The target is the addiction module toxin RelE from Candidatus Paceibacterota.

Target sequence: MYAVKFTRSAKKSFSKIATREQKRIALAIEKLAQDPTIGKSLKGVLKNLWSLRIGAYRVIYQIVKKELVIMVFAVGHRREIYR

Starting binder: MTIYEAKRLLLRALGNEEDLLEALAQVYLDAELNGEPAAVLESRENGETIYDLYRRIDGQAYRIRLNLENAEKTTLSPVSEEEYRRAIAEYESQ

In silico complex, binder last:
Amino acid sequence: MYAVKFTRSAKKSFSKIATREQKRIALAIEKLAQDPTIGKSLKGVLKNLWSLRIGAYRVIYQIVKKELVIMVFAVGHRREIYR
Amino acid sequence: MTIYEAKRLLLRALGNEEDLLEALAQVYLDAELNGEPAAVLESRENGETIYDLYRRIDGQAYRIRLNLENAEKTTLSPVSEEEYRRAIAEYESQ
């Protein structure tokens, strides 16, 4: 069981998301705490990062095994792509 | 984000490994959500570690060349579509 933490910038981004969607994301993040490998690992320089899709949202995180921590580095919404 | 915002974010993060990883994650996510993939490639130049970040914004491909040992050598330049595609392919093959 992993503890979930947010970087300062990720927490700021998360706080701007509507409360209903924050709850959906939080539930998905609880699943990460149980099994951090449900996301997709990134490559090369970013190989220690993972990406998880949650509906229209995407979360970038790192699995810090020694500390039993999932560090959330970024949260974003796909809708902003089309603006 | 604009390419200048991406460069600024990455530059401010040089000198701290976790800050740099966080900045890279933010830039990479923005590219992914924008539907135009990014690539981050590592190389060494004269013993200095270089991260080349490629992304396409508003129809123009760019390279941000981060010099991890000498922030002042960090550059931003437009690149050809061919160079961009090669960088994406190289990144994806890793």

Every structure and binding outcome described here comes from computation, with no experimental measurement behind it.

Round 1 tried A25F/L41Y, and computed binding fell sharply. In the starting design, which served as the first reference, Ala25 on the binder's second helix sat against the target's Ile60 and Phe73. Leu41, on the binder's first strand, had no lasting contact. The variant could not be placed on the target with confidence. A phenyl ring may be too much for a space that held a methyl group, though either mutation could have been responsible.

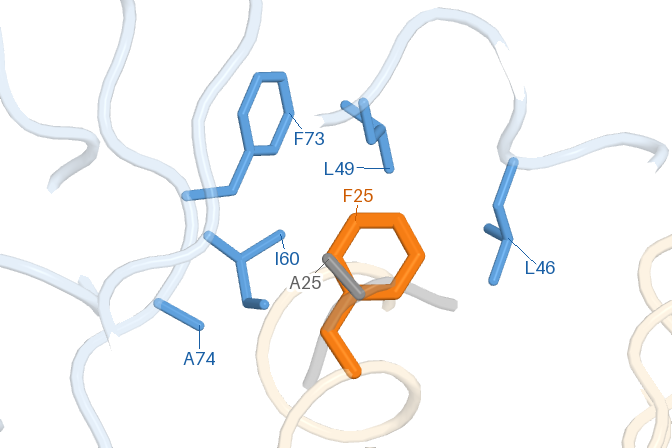
A25F beside target Leu46, Leu49, Ile60, Phe73 and Ala74, with the old side chain in gray, the new one in orange and target residues in blue. In every panel, a dashed line is a polar contact in that particular model; only those that persist from model to model count as bonds in the text.

With N70D in round 2, the modelled interaction stayed about the same. This binder loop position made no steady contact with the target as asparagine or as aspartate, so the added charge had no obvious partner.

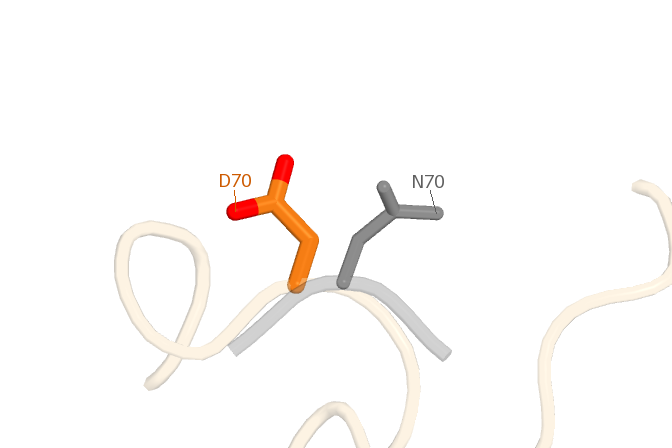
N70D, with no target residue near enough to be drawn.

Round 3 introduced L29Y, which made the modelled interaction much weaker. Leu29, on the second helix, had nestled against the target's Arg58, Ile60, Ala74 and Val75. Tyrosine hydrogen-bonded to the target backbone at Val75 and Gly76 but gave up Arg58. Elsewhere, binder Glu22 lost its hydrogen bond to target Ser9, and binder Ala25 left target Ile60. The rigid ring probably made its new bonds at the expense of the helix's overall fit.

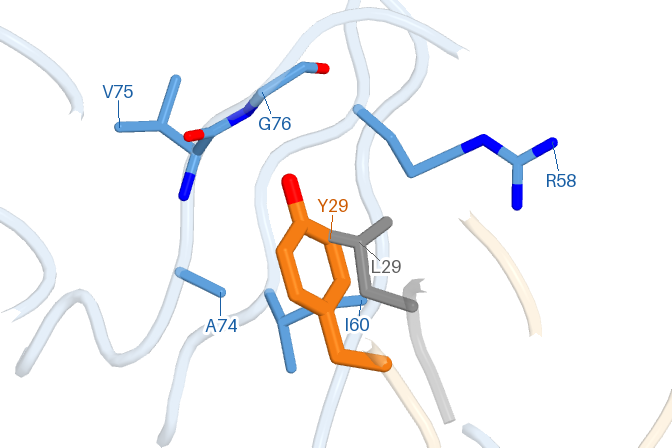
L29Y with target Arg58, Ile60, Ala74, Val75 and Gly76.

Round 4 tested L29M at the same spot, and computed binding hardly moved. Methionine kept leucine's partners and also reached target Gly76. Binder Leu33 gained a contact with target Arg58, while binder Ala25 lost one with target Phe73. A flexible chain seemed to fit where the ring had not, but leucine stayed in the reference.

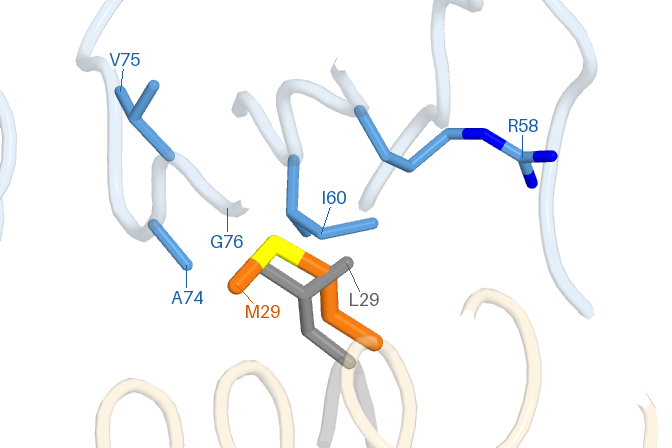
L29M with target Arg58, Ile60, Ala74, Val75 and Gly76.

E22L/A25I followed in round 5, and computed binding went down steeply. Binder Glu22 had hydrogen-bonded to the target's Thr7 and Ser9, which a leucine side chain cannot do, and isoleucine added branched bulk where Ala25 met the target's Ile60 and Phe73. No reliable binding arrangement emerged. As in round 1, crowding at position 25 was a plausible cause, but the paired mutation left that unproven.

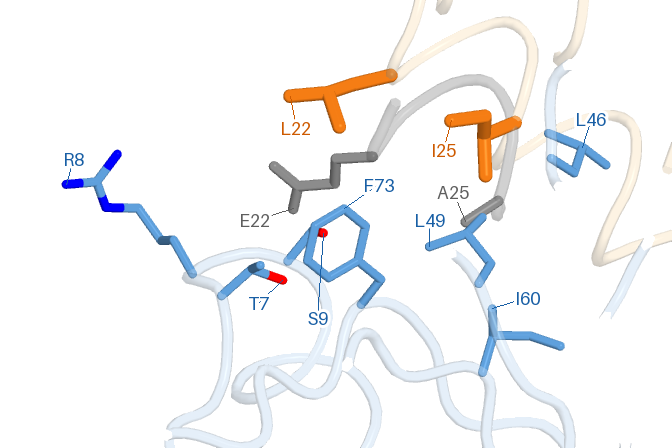
E22L/A25I laid onto the earlier design's pose, near target Thr7, Ser9, Leu46, Leu49, Ile60 and Phe73.

In round 6, Q26I strengthened the modelled interaction. Gln26, on the second helix, had formed a hydrogen bond with target Ser9, whereas isoleucine only grazed the target's Ser9, Phe73 and Ala74. Such light contacts do not explain the gain, although the hydrogen bond was evidently dispensable. This design became the reference.

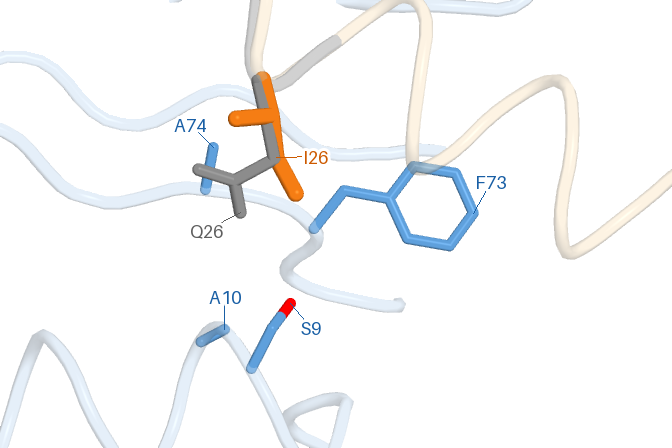
Q26I with target Ser9, Ala10, Phe73 and Ala74.

Round 7 reversed a charge with E32R, and the modelled interaction became far weaker. Glu32, also on the second helix, had made a salt bridge with target Arg58. With arginine there, the complex could no longer be modelled confidently. The likely reason is that an attraction became a repulsion, in a part of the target rich in positive side chains.

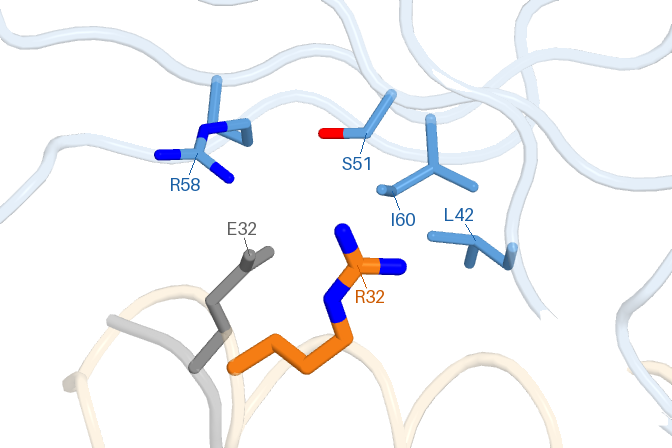
E32R laid onto the earlier design's pose, near target Leu42, Ser51, Arg58 and Ile60.

For E92N in round 8, computed binding was essentially unchanged. Glu92, on the binder's third helix, had held target Lys43 through a salt bridge and a hydrogen bond from its own backbone. Asparagine kept only the backbone bond. The charge pair apparently added little, as is common for those exposed to water, and the reference kept its glutamate.

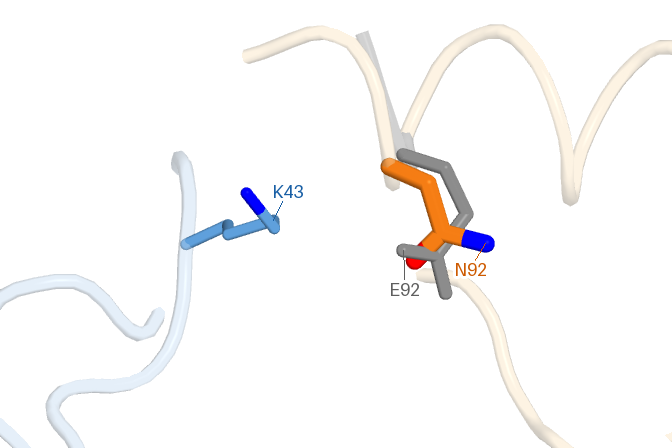
E92N beside target Lys43.

Round 9 combined L21K/E22V, and computed binding went up. Binder Leu21 had rested on the target's Leu49, Gln62 and Phe73, while lysine merely brushed Val45, Leu46 and Leu49. Binder Val22 abandoned glutamate's hydrogen bonds to target Thr7 and Ser9 and settled on the hydrophobic Leu49 and Phe73.

The binder also shifted on the target. Its Ala25 moved from target Ile60 and Phe73 to Leu46, which its Leu24 released, and its Met1 and Leu9 reached target Tyr82. The gain may have come from this new seating as much as from either side chain. Both mutations were carried forward.

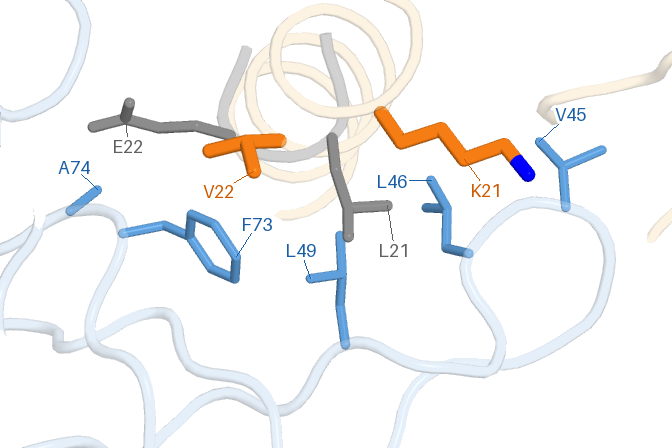
L21K/E22V with the old binder laid onto the new pose, near target Val45, Leu46, Leu49, Phe73 and Ala74.

Round 10 brought L9F/E18Q, and the modelled interaction got stronger. Position 9, on the binder's first helix, touched target Tyr82 before and after, and position 18, on the second helix, likewise stayed against target Phe73. Phenylalanine may offer the tyrosine a broader surface, and glutamine may sit more easily than a charge beside a hydrophobic ring, but neither was tested alone. Binder Val40 picked up target Leu46, while binder Ile26 and Leu29 left target Ile60 and Leu29 also left target Ser51. The pair joined the reference.

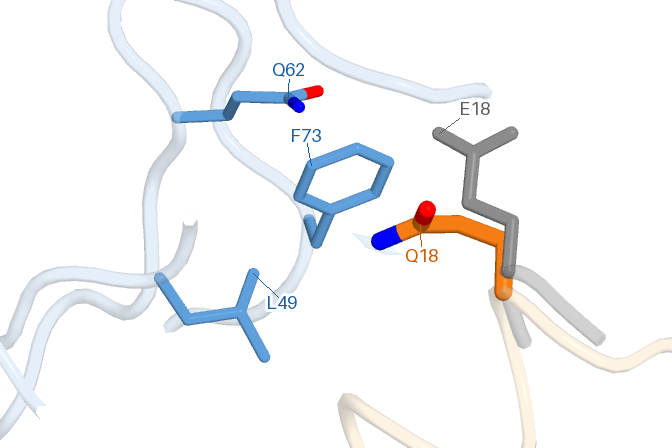
E18Q with target Leu49, Gln62 and Phe73.

L41V, in round 11, left computed binding about where it was. Both leucine and valine at this binder strand position only skimmed target Val45, so a shorter side chain had little to lose. Binder Ala25 slipped off target Leu46 without evident cost.

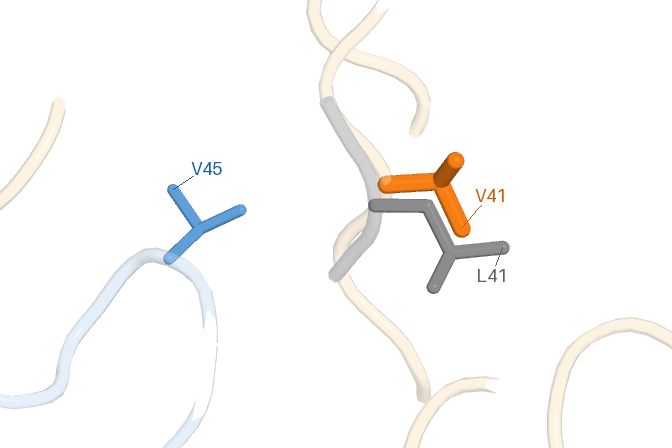
L41V beside target Val45.

Round 12 changed the neighboring residue with V40I, and the modelled interaction held steady. Like binder Val40, isoleucine lay against the target's Val45 and Leu46. Both are branched, hydrophobic residues well suited to a strand, and the extra carbon found no new partner. Valine was retained.

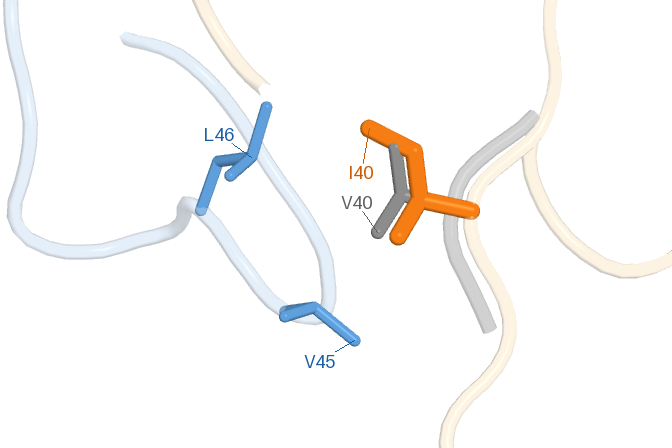
V40I with target Val45 and Leu46.

Round 13 paired V22E/Y91W, and computed binding dropped a long way. Binder Glu22 recovered its hydrogen bonds to target Thr7 and Ser9 but lost valine's contact with Leu49. On the third helix, Trp91 touched the target's Lys43 and Leu46, without the hydrogen bond that Tyr91 had made to the Lys43 backbone.

The binder shifted again, partly toward its earlier seating, with Ala25 back on target Ile60. Binder Phe9 lost target Tyr82, binder Arg12 lost its hydrogen bond to the backbone of target Arg83, and binder Gln18 left target Phe73. This fits the idea that position 22 steers the pose, though the tryptophan may have contributed.

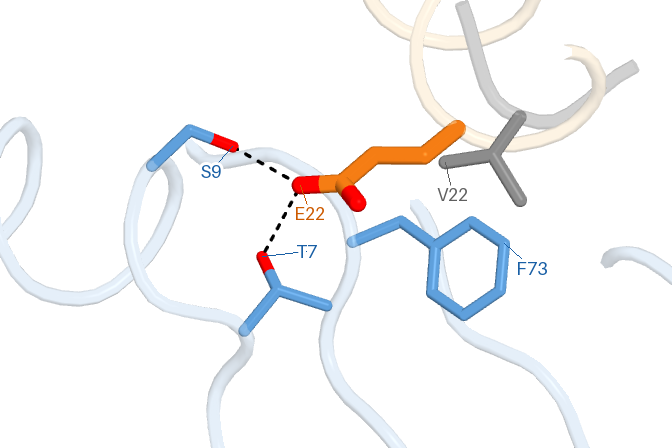
V22E with the old binder laid onto the new pose, near target Thr7, Ser9 and Phe73.

In round 14, L33Y/Y91E produced no real change in the modelled interaction. Binder Leu33, on the second helix, had leaned on target Arg78, and tyrosine added a hydrogen bond to that contact. Binder Glu91 replaced tyrosine's hydrogen bond and packing at target Lys43 with a salt bridge. However, binder Glu92 lost its backbone bond to that lysine, and binder Leu29 traded target Arg58 for Ser51. Gains and losses may have cancelled, and neither mutation was kept.

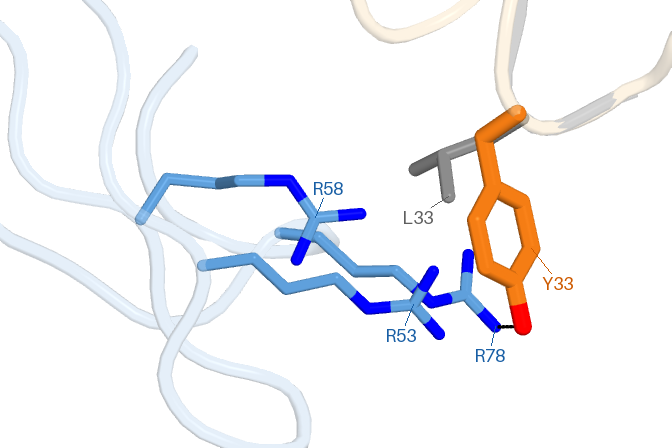
L33Y with target Arg53, Arg58 and Arg78.

Round 15 tried L29M/Y51H, and the modelled interaction weakened greatly. Binder Leu29 had by now been lying on the target's Leu42 and Arg58, while methionine touched Arg58, Ile60 and Ile81. On the binder's second strand, histidine kept Tyr51's contact with target Val45, though with a smaller, more polar ring. Binder Arg12 again lost its bond to the backbone of target Arg83. Methionine's harmlessness in round 4 casts some suspicion on histidine, but that test preceded the shift in pose, so the cause remained open.

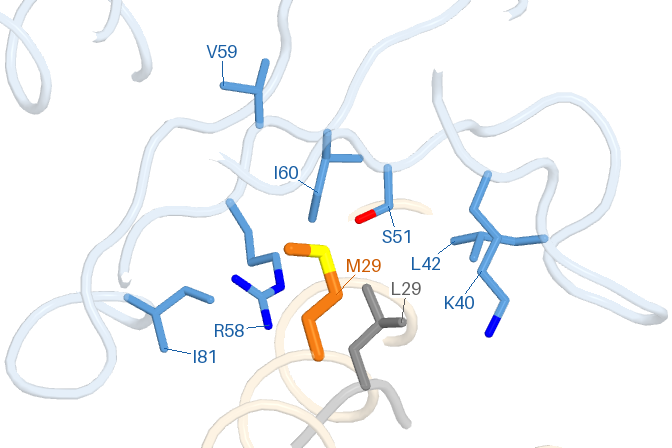
L29M with target Lys40, Leu42, Ser51, Arg58, Ile60 and Ile81.

With L29E/L33A in round 16, computed binding stayed roughly level. Binder Glu29 exchanged leucine's packing on target Leu42 and Arg58 for a salt bridge with target Lys40 and a hydrogen bond to target Ser51. Binder Ala33 scarcely reached the target's Arg58 and Arg78. The new polar contacts may have made up for the lost packing, suggesting that position 29 need not be hydrophobic in this pose. The reference was unchanged.

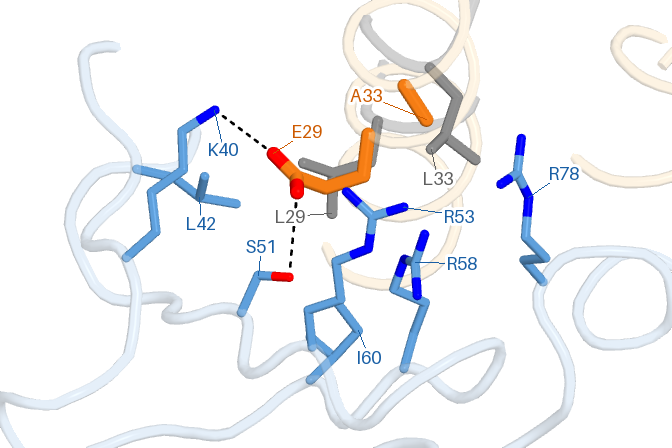
L29E/L33A with target Lys40, Leu42, Ser51, Arg53, Arg58, Ile60 and Arg78.

Round 17 introduced E42F, and the modelled interaction was neither clearly stronger nor weaker. Glu42, on the binder's first strand, had only just reached target Val45, and phenylalanine made fuller contact with it. Meanwhile, binder Ala25 and Tyr28 both came away from target Leu46, perhaps offsetting any benefit.

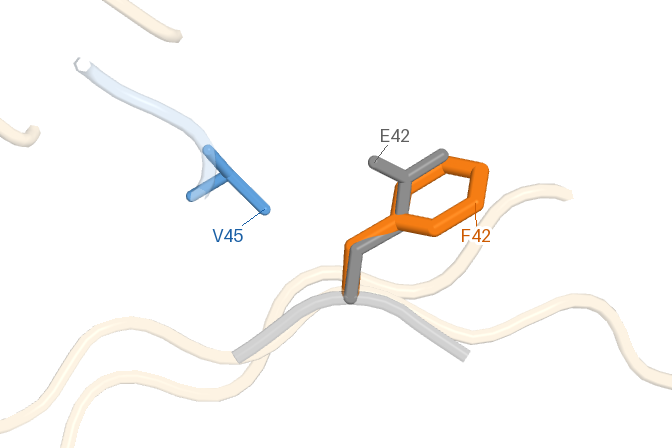
E42F beside target Val45.

In round 18, L33D raised computed binding. Binder Leu33 had simply rested against target Arg78. Aspartate kept that contact and formed salt bridges with the target's Arg53, Arg58 and Arg78. A compact negative side chain is a natural match for clustered arginines, which probably explains a gain not seen in the variants carrying tyrosine or alanine here. This design became the reference.

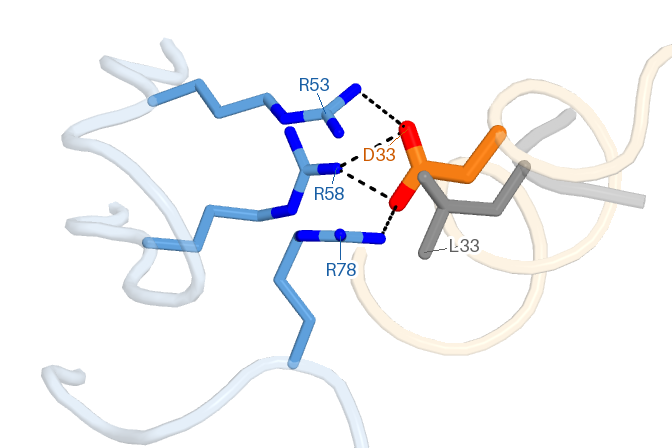
L33D with target Arg53, Arg58 and Arg78.

Round 19 tested V40K, and computed binding went down heavily. Binder Val40 had covered the target's Val45 and Leu46, but lysine kept only Val45. The binder's Tyr91 and Glu92 also lost their hold on target Lys43. Since isoleucine had been tolerated, this site appears to need a hydrophobic residue, and a positive charge may have loosened the binder from that whole target loop.

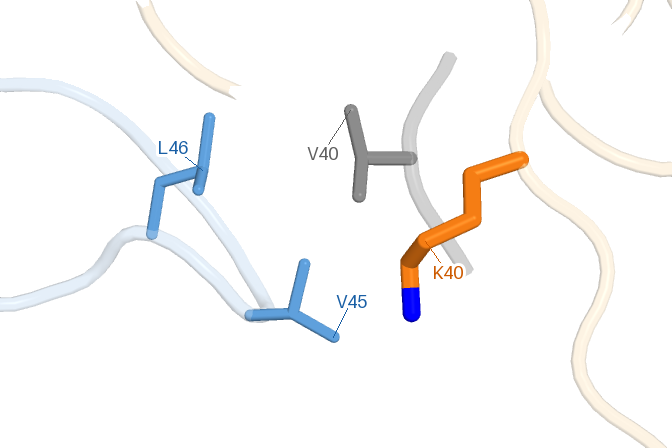
V40K with target Val45 and Leu46.

The best design overall was the one from round 18, carrying L9F/E18Q/L21K/E22V/Q26I/L33D. Its modelled interaction was far stronger than that of the starting binder, and its interface was predicted with confidence.

Final binder: MTIYEAKRFLLRALGNEQDLKVALAIVYLDAEDNGEPAAVLESRENGETIYDLYRRIDGQAYRIRLNLENAEKTTLSPVSEEEYRRAIAEYESQ

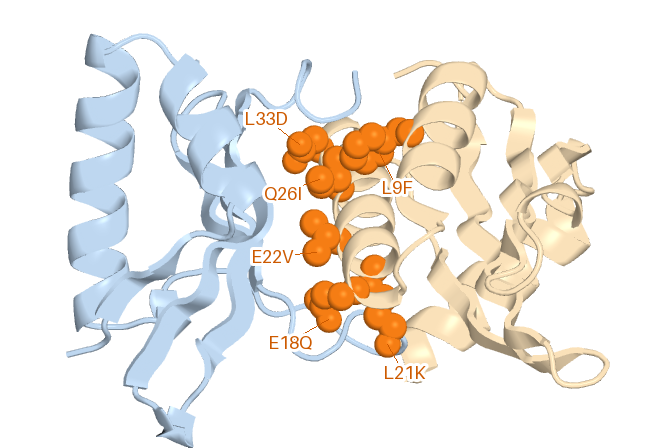
The final complex, with the target in pale blue, the binder in pale orange and side chains that differ from the start as orange spheres.

For this target, the predictions favor a binder whose second helix offers hydrophobic side chains followed by acidic ones. In the best design, binder Val22 met the target's Leu49, Ile60 and Phe73, and binder Ile26 met Ile81. Binder Ala25 and Tyr28 lay on target Leu46, and binder Leu29 on target Leu42 and Arg58. Further along, negative charge was favored, with binder Glu32 pairing with target Lys40 and binder Asp33 with the target's Arg53, Arg58 and Arg78.

Around that helix, the predictions favor valine or isoleucine at binder position 40 to cover target Val45 and Leu46, with binder Tyr51 also against Val45. The binder's first helix held the target's tail, with Phe9 on Tyr82 and with Glu5 and Arg12 engaging Arg83. Its third helix held target Lys43 through Tyr91 and Glu92, although the charge at 92 seemed optional.

The clearest things to avoid, each tied on its own to a large predicted loss, were positive charge at binder positions 32 or 40 and tyrosine at 29 in the starting pose. Bulk at 25, a return to glutamate at 22, tryptophan at 91 and histidine at 51 were also suspect, but appeared only in paired mutations. Extra hydrogen bonds were no guarantee of stronger computed binding, which seemed to depend more on matching charge and keeping the whole binder well seated.